# Substitutions in a nanobody against a Dinophyceae mitochondrial protein

The starting design is a 114-residue nanobody that sits across strands and loops of Altered inheritance of mitochondria protein 24, mitochondrial, from Dinophyceae. All structures and binding effects described here are computed, and none has been measured.

Target sequence, possibly a single domain: MPFVGLYVKAELENVAKIEFAETTDWTLDVQQSSSDEIRERITINGQEEFEVPNSKGTANFIVKFEGAKAFSTMNMVVAGRKELKDMKTLKGVTLGVYPESAEGKMSLVAIFDCRGAEPCKWYPVGPFTVTSKGGKVFQDVDLSDEDGWCEYDEGSEMSVMISGVGFEFKVVK

Starting nanobody: QVQLVESGGGLVQAGGSLRLSCAASGSISSFFQMGWYRQAPGKQRELVAAIFRSGSTDYADSVKGRFTLSRDNAKNTVYLQMNSLKPEDTAVYYCNVQDYYQYWGQGTQVTVSS

Predicted structure:
């Protein structure tokens, strides 16, 4: 069962970091692992757990694809999980953070434990948290606007901008 | 099994308003997601507005600031208030709700004349 990583890329101006809290709603399209069937615009949140039908287990997201015999599930993978400690992919990475040092590059921000469903599109609708280089914190940030996100840090007299938001899903080893 | 009944579509002049309703056969607070999609002739079905179990919302860029999604748990009804309507808003509007399964309404026509 693969761990699938969400990698994010963004162009940053006067941004110290973008944060994706443990309460983040990840808005995704998910595809059945063995077909072209897609469930669009679902939300997965690591703080929510649902009972899997005909099972004693729970999952953060459950779906029944029309072409599937069983329910498919996805779970958020938390940073302290044992399976992550030996992965080279996590070197220098803080899950839930897109740091200034990653600006312009794909950086791993979230991991999903996928069972019969795999993410294939990310919608960065937020709410996210952005910290300016001057230390100002912007709450409830939505990064889905194609023209980007722009605010002003009056205390540091700087424009704060995020643009060119992109994503990629890759298996994490 | 969930059934959805849409109403409130029609013909309206540009700048006008309409309110779409979607009544569900079950408690709407139990769904992970509910909202509206639309399909104009020759185009693919696209998201208009969605509200998630958490209360978070997702609006298409083209409708932000003009459309408001809301719900009334007592009536098991989801509403789409559409203000400042434009001819490009002309489409069939579909109610959509999701739990482990996905459910669609039959669609209601909205036509905005110039």
């Amino acid at each position: 069962m693969p761990f699938v990583g969400l990698y994010v890329k963004a162009e940053l101006e006067n941004v110290a970091k973008i944060e994706f809290a443990e309460t983040t709603d990840w808005t995704l399209d998910v595809q059945q692992s063995s077909s072209d069937e897609i469930r669009e615009r679902i939300t997965i949140n690591g703080q929510e757990e649902f009972e899997v039908p005909n099972s004693k287990g729970t999952a953060n997201f459950i779906v029944k694809f029309e072409g599937a015999k069983a329910f498919s599930t996805m779970n958020m993978v938390v940073a302290g999980r044992k399976e992550l400690k030996d992965m080279k992919t996590l070197k220098g990475v803080t899950l839930g953070v897109y740091p200034e040092s990653a600006e312009g590059k794909m950086s791993l921000v979230a991991i999903f434990d996928c069972r019969g469903a795999e993410p294939c599109k990310w919608y960065p609708v937020g709410p996210f948290t952005v910290t300016s280089k001057g230390g100002k914190v912007f709450q409830d940030v939505d990064l889905s606007d194609e023209d980007g996100w722009c605010e002003y840090d009056e205390g540091s007299e700087m424009s704060v901008m995020i643009s060119g938001v992109g994503f990629e899903f890759k298996v994490v080893k | 099994q969930v059934q959805l009944v849409e109403s409130g579509g029609g013909l309206v002049q540009a700048g006008g308003s309409l309110r779409l309703s979607c009544a569900a056969s079950g408690s709407i607070s139990s769904f992970f997601q509910m909202g509206w999609y639309r399909q104009a002739p020759g185009k693919q079905r696209e998201l208009v507005a969605a509200i998630f179990r958490s209360g978070s919302t997702d609006y298409a860029d083209s409708v932000k600031g003009r459309f408001t999604l809301s719900r009334d748990n007592a009536k098991n009804t989801v509403y789409l208030q559409m203000n400042s309507l434009k001819p490009e808003d002309t489409a069939v509007y579909y109610c959509n709700v999701q739990d482990y399964y996905q459910y669609w309404g039959q669609g209601t026509q909205v036509t905005v004349s110039s």

Numbering runs sequentially along each chain, without an antibody scheme. The binder's CDR3 lies against target Arg39 and a patch formed by Pro53, Ile62, Lys64 and Phe71. CDR1 and CDR2 both reach target Arg41 and Phe50, and CDR2 also meets Asp25 and Thr43. Each round modifies the reference, the best binder design so far.

Round 1. Serine goes in place of Arg53, which rests against target Phe50. The substitution is predicted to be deleterious and is dropped. Ser53 and the neighboring backbone hydrogen-bond to target Glu48, but apparently this does not repay the loss of a long side chain beside Phe50.

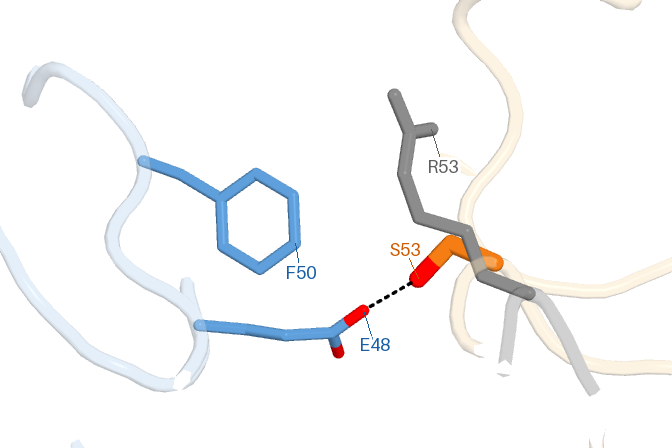
Serine in place of Arg53 near target Glu48 and Phe50, with the old side chain gray, the new one orange and target residues blue. Only one of the repeated predictions is pictured each time, with dashes for its possible hydrogen bonds; the text goes by what most predictions agree on, which may be fewer bonds.

Round 2. Phenylalanine goes in place of Gln98 and tryptophan in place of Asp99. Both old residues hydrogen-bond to target Arg39, Asp99 through its backbone, and Gln98 also bonds to the backbone of target Glu40. The pair is predicted to be deleterious and is set aside. Phe98 reaches target Ile42, Phe61 and Val63, and Trp99 reaches Phe50, but the added hydrophobic contact seems not to offset the lost polar bonds.

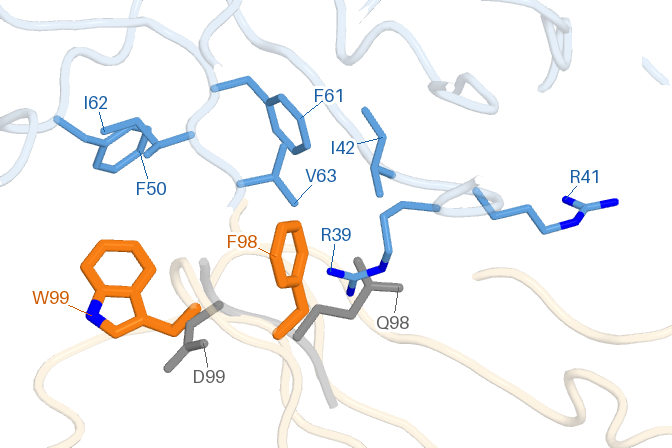
Phenylalanine in place of Gln98 and tryptophan in place of Asp99, with target Arg39, Ile42, Phe50, Phe61 and Val63.

Round 3. This round puts lysine in place of Arg53, which contacts target Phe50, and leucine in place of Asp99, whose backbone bonds to target Arg39. The predicted effect is strongly deleterious, so the reference stands. The variant has no reliable placement on the target, leaving no contacts to explain the result.

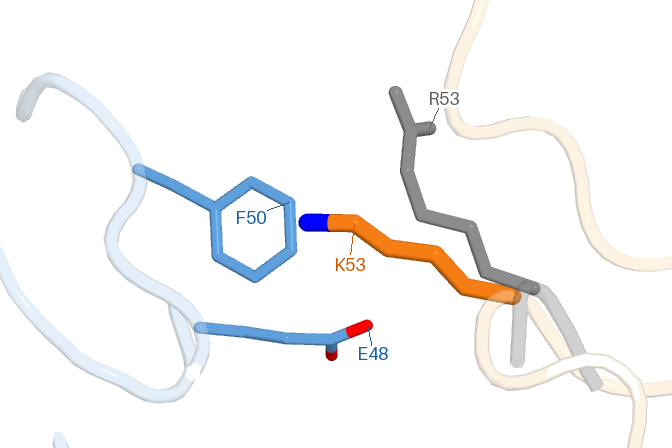
Lysine in place of Arg53, overlaid on the reference pose beside target Glu48 and Phe50.

Round 4. Glycine in place of Phe32 and histidine in place of Arg53 alter both residues that lean on target Phe50. Together they are predicted to be strongly deleterious, and neither is kept. No dependable binding geometry emerges. Disturbing both Phe50 contacts at once may be responsible, as may glycine's added flexibility.

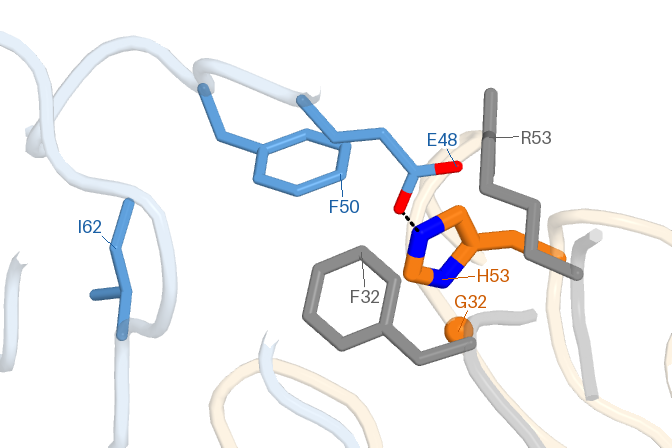
Glycine in place of Phe32 and histidine in place of Arg53, with target Glu48, Phe50 and Ile62.

Round 5. Aspartate goes in place of Gln98, a partner of target Arg39 and Glu40, and asparagine in place of Tyr101, which lies against target Lys64 and Phe71. This variant is predicted to be strongly deleterious and is discarded. Its position on the target is uncertain, so lost aromatic packing is only a possible cause.

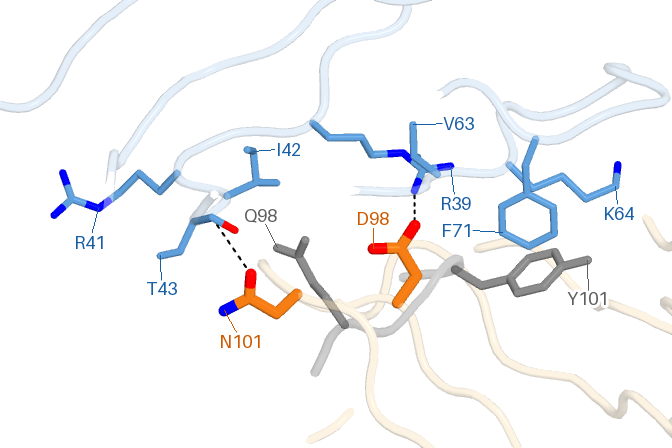
Aspartate in place of Gln98 and asparagine in place of Tyr101, with target Arg39, Ile42, Lys64 and Phe71.

Round 6. Tyrosine goes in place of Asp58, which forms a salt bridge with target Arg41, and methionine in place of Tyr100, which nestles among target Pro53, Ile62 and Phe71. The pair is predicted to be beneficial and becomes the reference. Tyr58 lies against Arg41, while Met100 keeps the hydrophobic contacts and backbone bonds but lacks tyrosine's bond to the target Glu51 backbone. Binder Tyr37 gains a hydrogen bond to target Glu40, and binder Ser54 loses one to Asp25. An aromatic ring may suit arginine's flat guanidinium, and flexible methionine may fit the patch well, but their contributions cannot be separated.

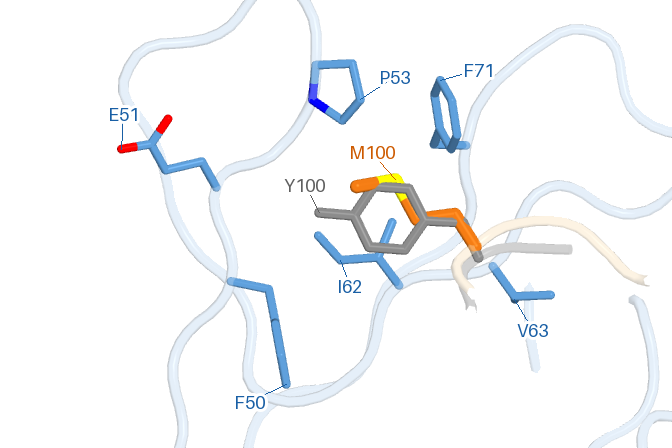
Methionine in place of Tyr100, with target Glu51, Pro53, Ile62 and Phe71.

Round 7. The only substitution is asparagine in place of Phe32, which touches target Phe50. It is predicted to be beneficial and is carried forward. Asn32 sits against target Ile42 and hydrogen-bonds to both the backbone and side chain of Thr43, although binder Gln98 loses its bond to Arg39. A small amide probably gains more from this strand's polar groups than the ring gains from Phe50.

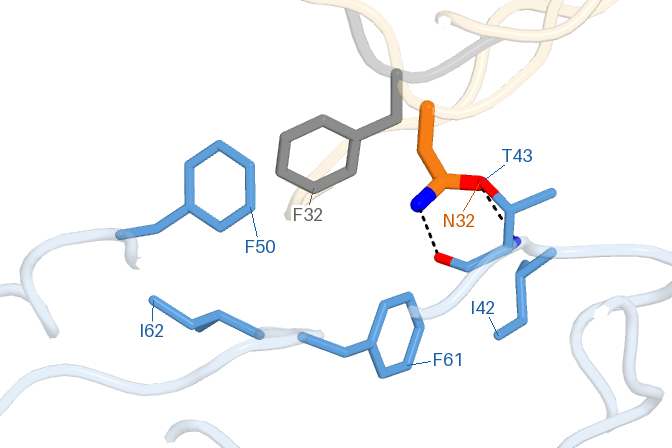
Asparagine in place of Phe32, with target Ile42, Thr43 and Phe50.

Round 8. Phenylalanine returns in place of Asn32, the partner of target Ile42 and Thr43, alongside aspartate in place of Gln102, which contacts target Arg39. The prediction is strongly deleterious, and the reference holds. Asp102 makes a salt bridge with Arg39 and Phe32 finds Phe50 again, but the Thr43 bonds disappear, as does binder Tyr37's bond to Glu40. Undoing round 7 likely explains at least part of the loss.

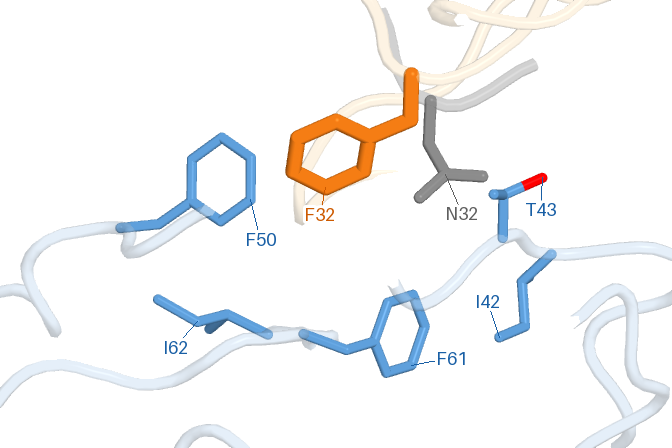
Phenylalanine in place of Asn32, with target Ile42, Thr43 and Phe50.

Round 9. Aspartate goes in place of Phe52, which covers target Arg41 and Thr43, and leucine in place of Gln98, now only grazing target Arg39, Glu40 and Ile42. Predicted to be strongly deleterious, the pair is dropped. Leu98 contacts target Arg39, Ile42, Phe61 and Val63, but Asp52 finds no lasting partner, the binder shifts, and its Gln33 loses a bond to the Arg41 backbone. The ring at position 52 may help seat the binder.

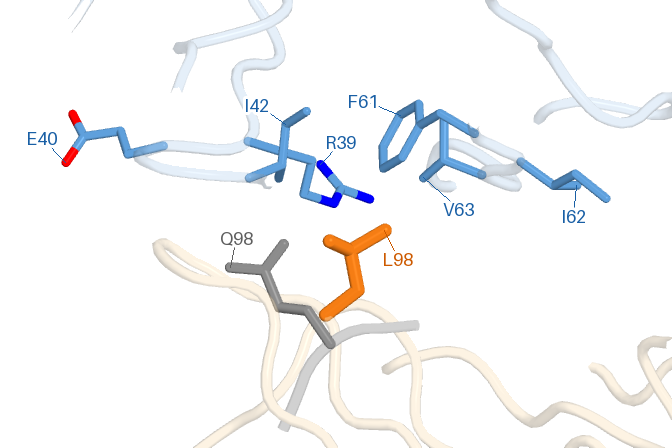
Leucine in place of Gln98, with target Arg39, Ile42, Phe61 and Val63.

Round 10. Tyrosine goes in place of Phe52, over target Arg41 and Thr43, and alanine in place of Gln102, beside target Arg39. The combination is predicted to be beneficial and is the new reference. Tyr52 retains the ring's contacts and adds a hydrogen bond to the Arg41 backbone. Ala102 hardly reaches Arg39, while binder Met100's backbone bond to that residue, which varies between models, is present again. The added hydroxyl is a plausible contributor, though it is not tested alone.

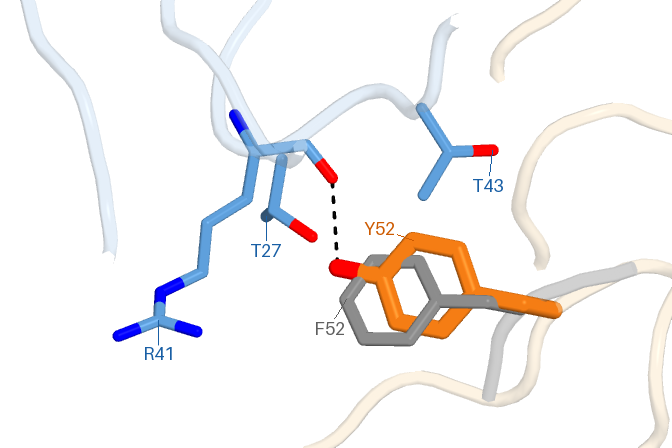
Tyrosine in place of Phe52, with target Thr27, Arg41 and Thr43.

Round 11. This round tries glycine in place of Tyr58, which rests on target Arg41, and aspartate in place of Tyr101, which rests on target Lys64 and Phe71. The result is predicted to be strongly deleterious, so both tyrosines stay. Gly58 makes no consistent contact, Asp101 merely brushes target Arg39 and Lys64, and binder Tyr37 and Tyr52 lose their hydrogen bonds. Removing two broad packing surfaces probably loosens the surrounding interface.

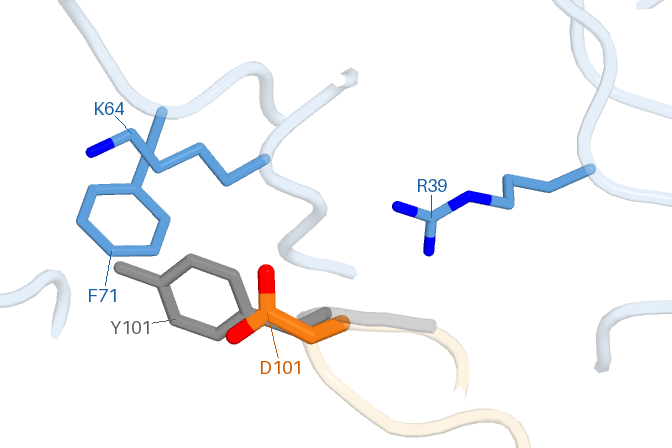
Aspartate in place of Tyr101, with target Arg39, Lys64 and Phe71.

Round 12. Leucine goes in place of Asp99, whose backbone bonds to target Arg39. The substitution is predicted to be neutral and is not adopted. Leu99 loses that bond and only skims target Arg39 and Ile62, suggesting that neither the bond nor the negative charge is essential.

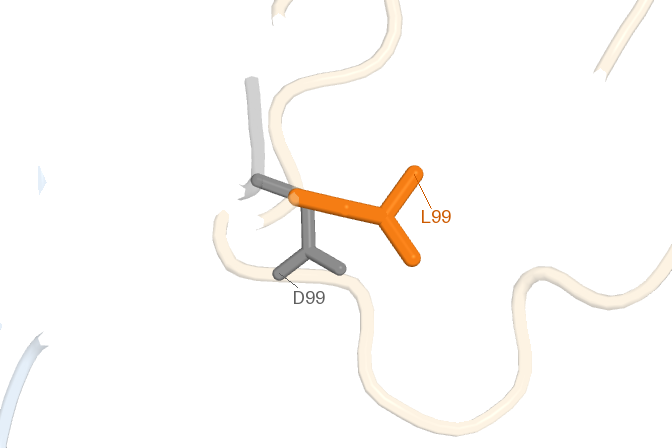
Leucine in place of Asp99, with no target residue close enough to draw.

Round 13. Tryptophan goes in place of both Gln98, in faint contact with target Arg39 and Ile42, and Asp99, backbone-bonded to Arg39. The predicted effect is strongly deleterious, and both are rejected. Trp98 meets target Arg39 and Val63, and Trp99 meets Phe50, but binder Gln33 and Tyr37 lose their bonds to the strand carrying Glu40 and Arg41. The added bulk may pry the binder away from that strand.

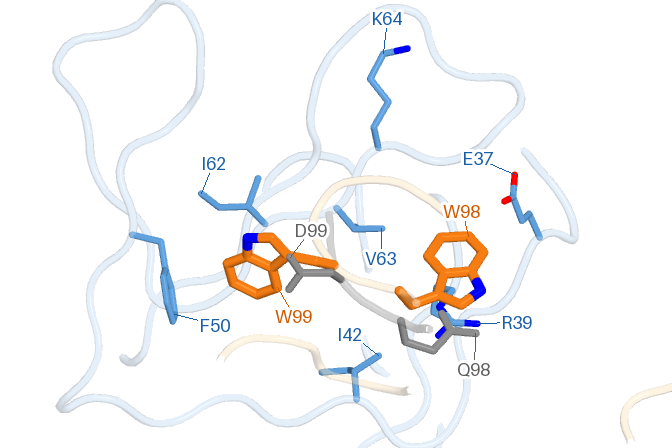
Tryptophan in place of Gln98 and Asp99, with target Arg39, Ile42, Phe50 and Val63.

Round 14. Lysine goes in place of Arg53, which now forms a salt bridge with target Glu48 besides touching Phe50, and leucine in place of Gln98, lightly touching target Arg39 and Ile42. The pair is predicted to be neutral, leaving the reference unchanged. Lys53 keeps the salt bridge without the Phe50 contact, Leu98 makes little contact, and two CDR3 backbone bonds to Arg39 lapse. A positive charge may suffice at position 53. Lys53 and Leu99 are thus each tolerated in this later background, so round 3 remains unexplained.

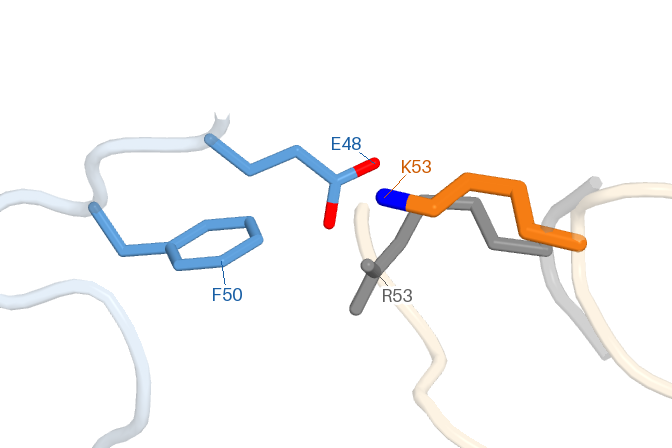
Lysine in place of Arg53, with target Glu48 and Phe50.

Round 15. Asparagine goes in place of Asp99, the backbone partner of target Arg39. This is predicted to be deleterious, and aspartate stays. Asn99 loses the bond and only grazes target Arg39 and Ile62. The neutral leucine does the same, so the contacts do not explain the difference.

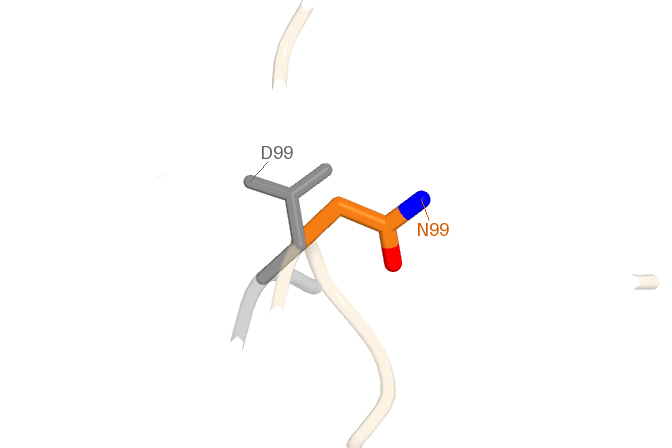
Asparagine in place of Asp99, with no target residue near enough to show.

The best design is that of round 10, which carries Asn32, Tyr52, Tyr58, Met100 and Ala102. It is predicted to be far better than the start, and its interface is modelled with confidence.

Final nanobody: QVQLVESGGGLVQAGGSLRLSCAASGSISSFNQMGWYRQAPGKQRELVAAIYRSGSTYYADSVKGRFTLSRDNAKNTVYLQMNSLKPEDTAVYYCNVQDMYAYWGQGTQVTVSS

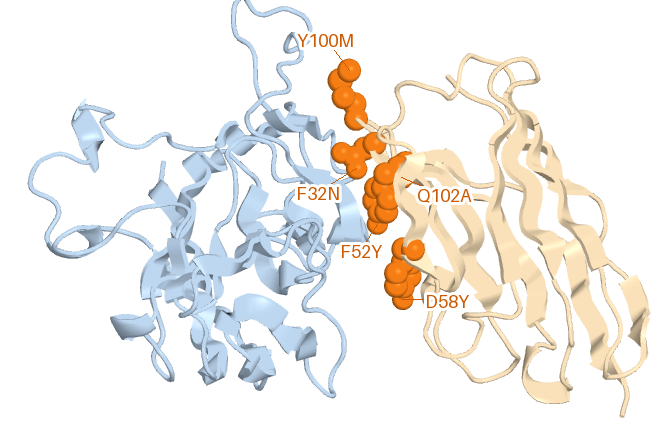
The whole final complex, with the target pale blue, the binder pale orange and side chains that differ from the start as orange spheres.

The predictions favor a binder that holds the target strand from Arg39 to Thr43 with hydrogen bonds and aromatic rings. On the binder, that means amides at 32 and 33 for the strand's backbone, Tyr37 for Glu40, and Leu47 with tyrosines at 52 and 58 around Arg41. They also favor a hydrophobic side chain such as methionine at 100 against target Pro53, Ile62 and Phe71, an aromatic at 101 against Lys64 and Phe71, and a long positive residue at 53 near Glu48. They disfavor paired bulky aromatics at binder positions 98 and 99, asparagine at 99 and serine at 53. Small or acidic replacements for the rings at 52, 58 and 101 also look best avoided, although that evidence comes only from paired substitutions.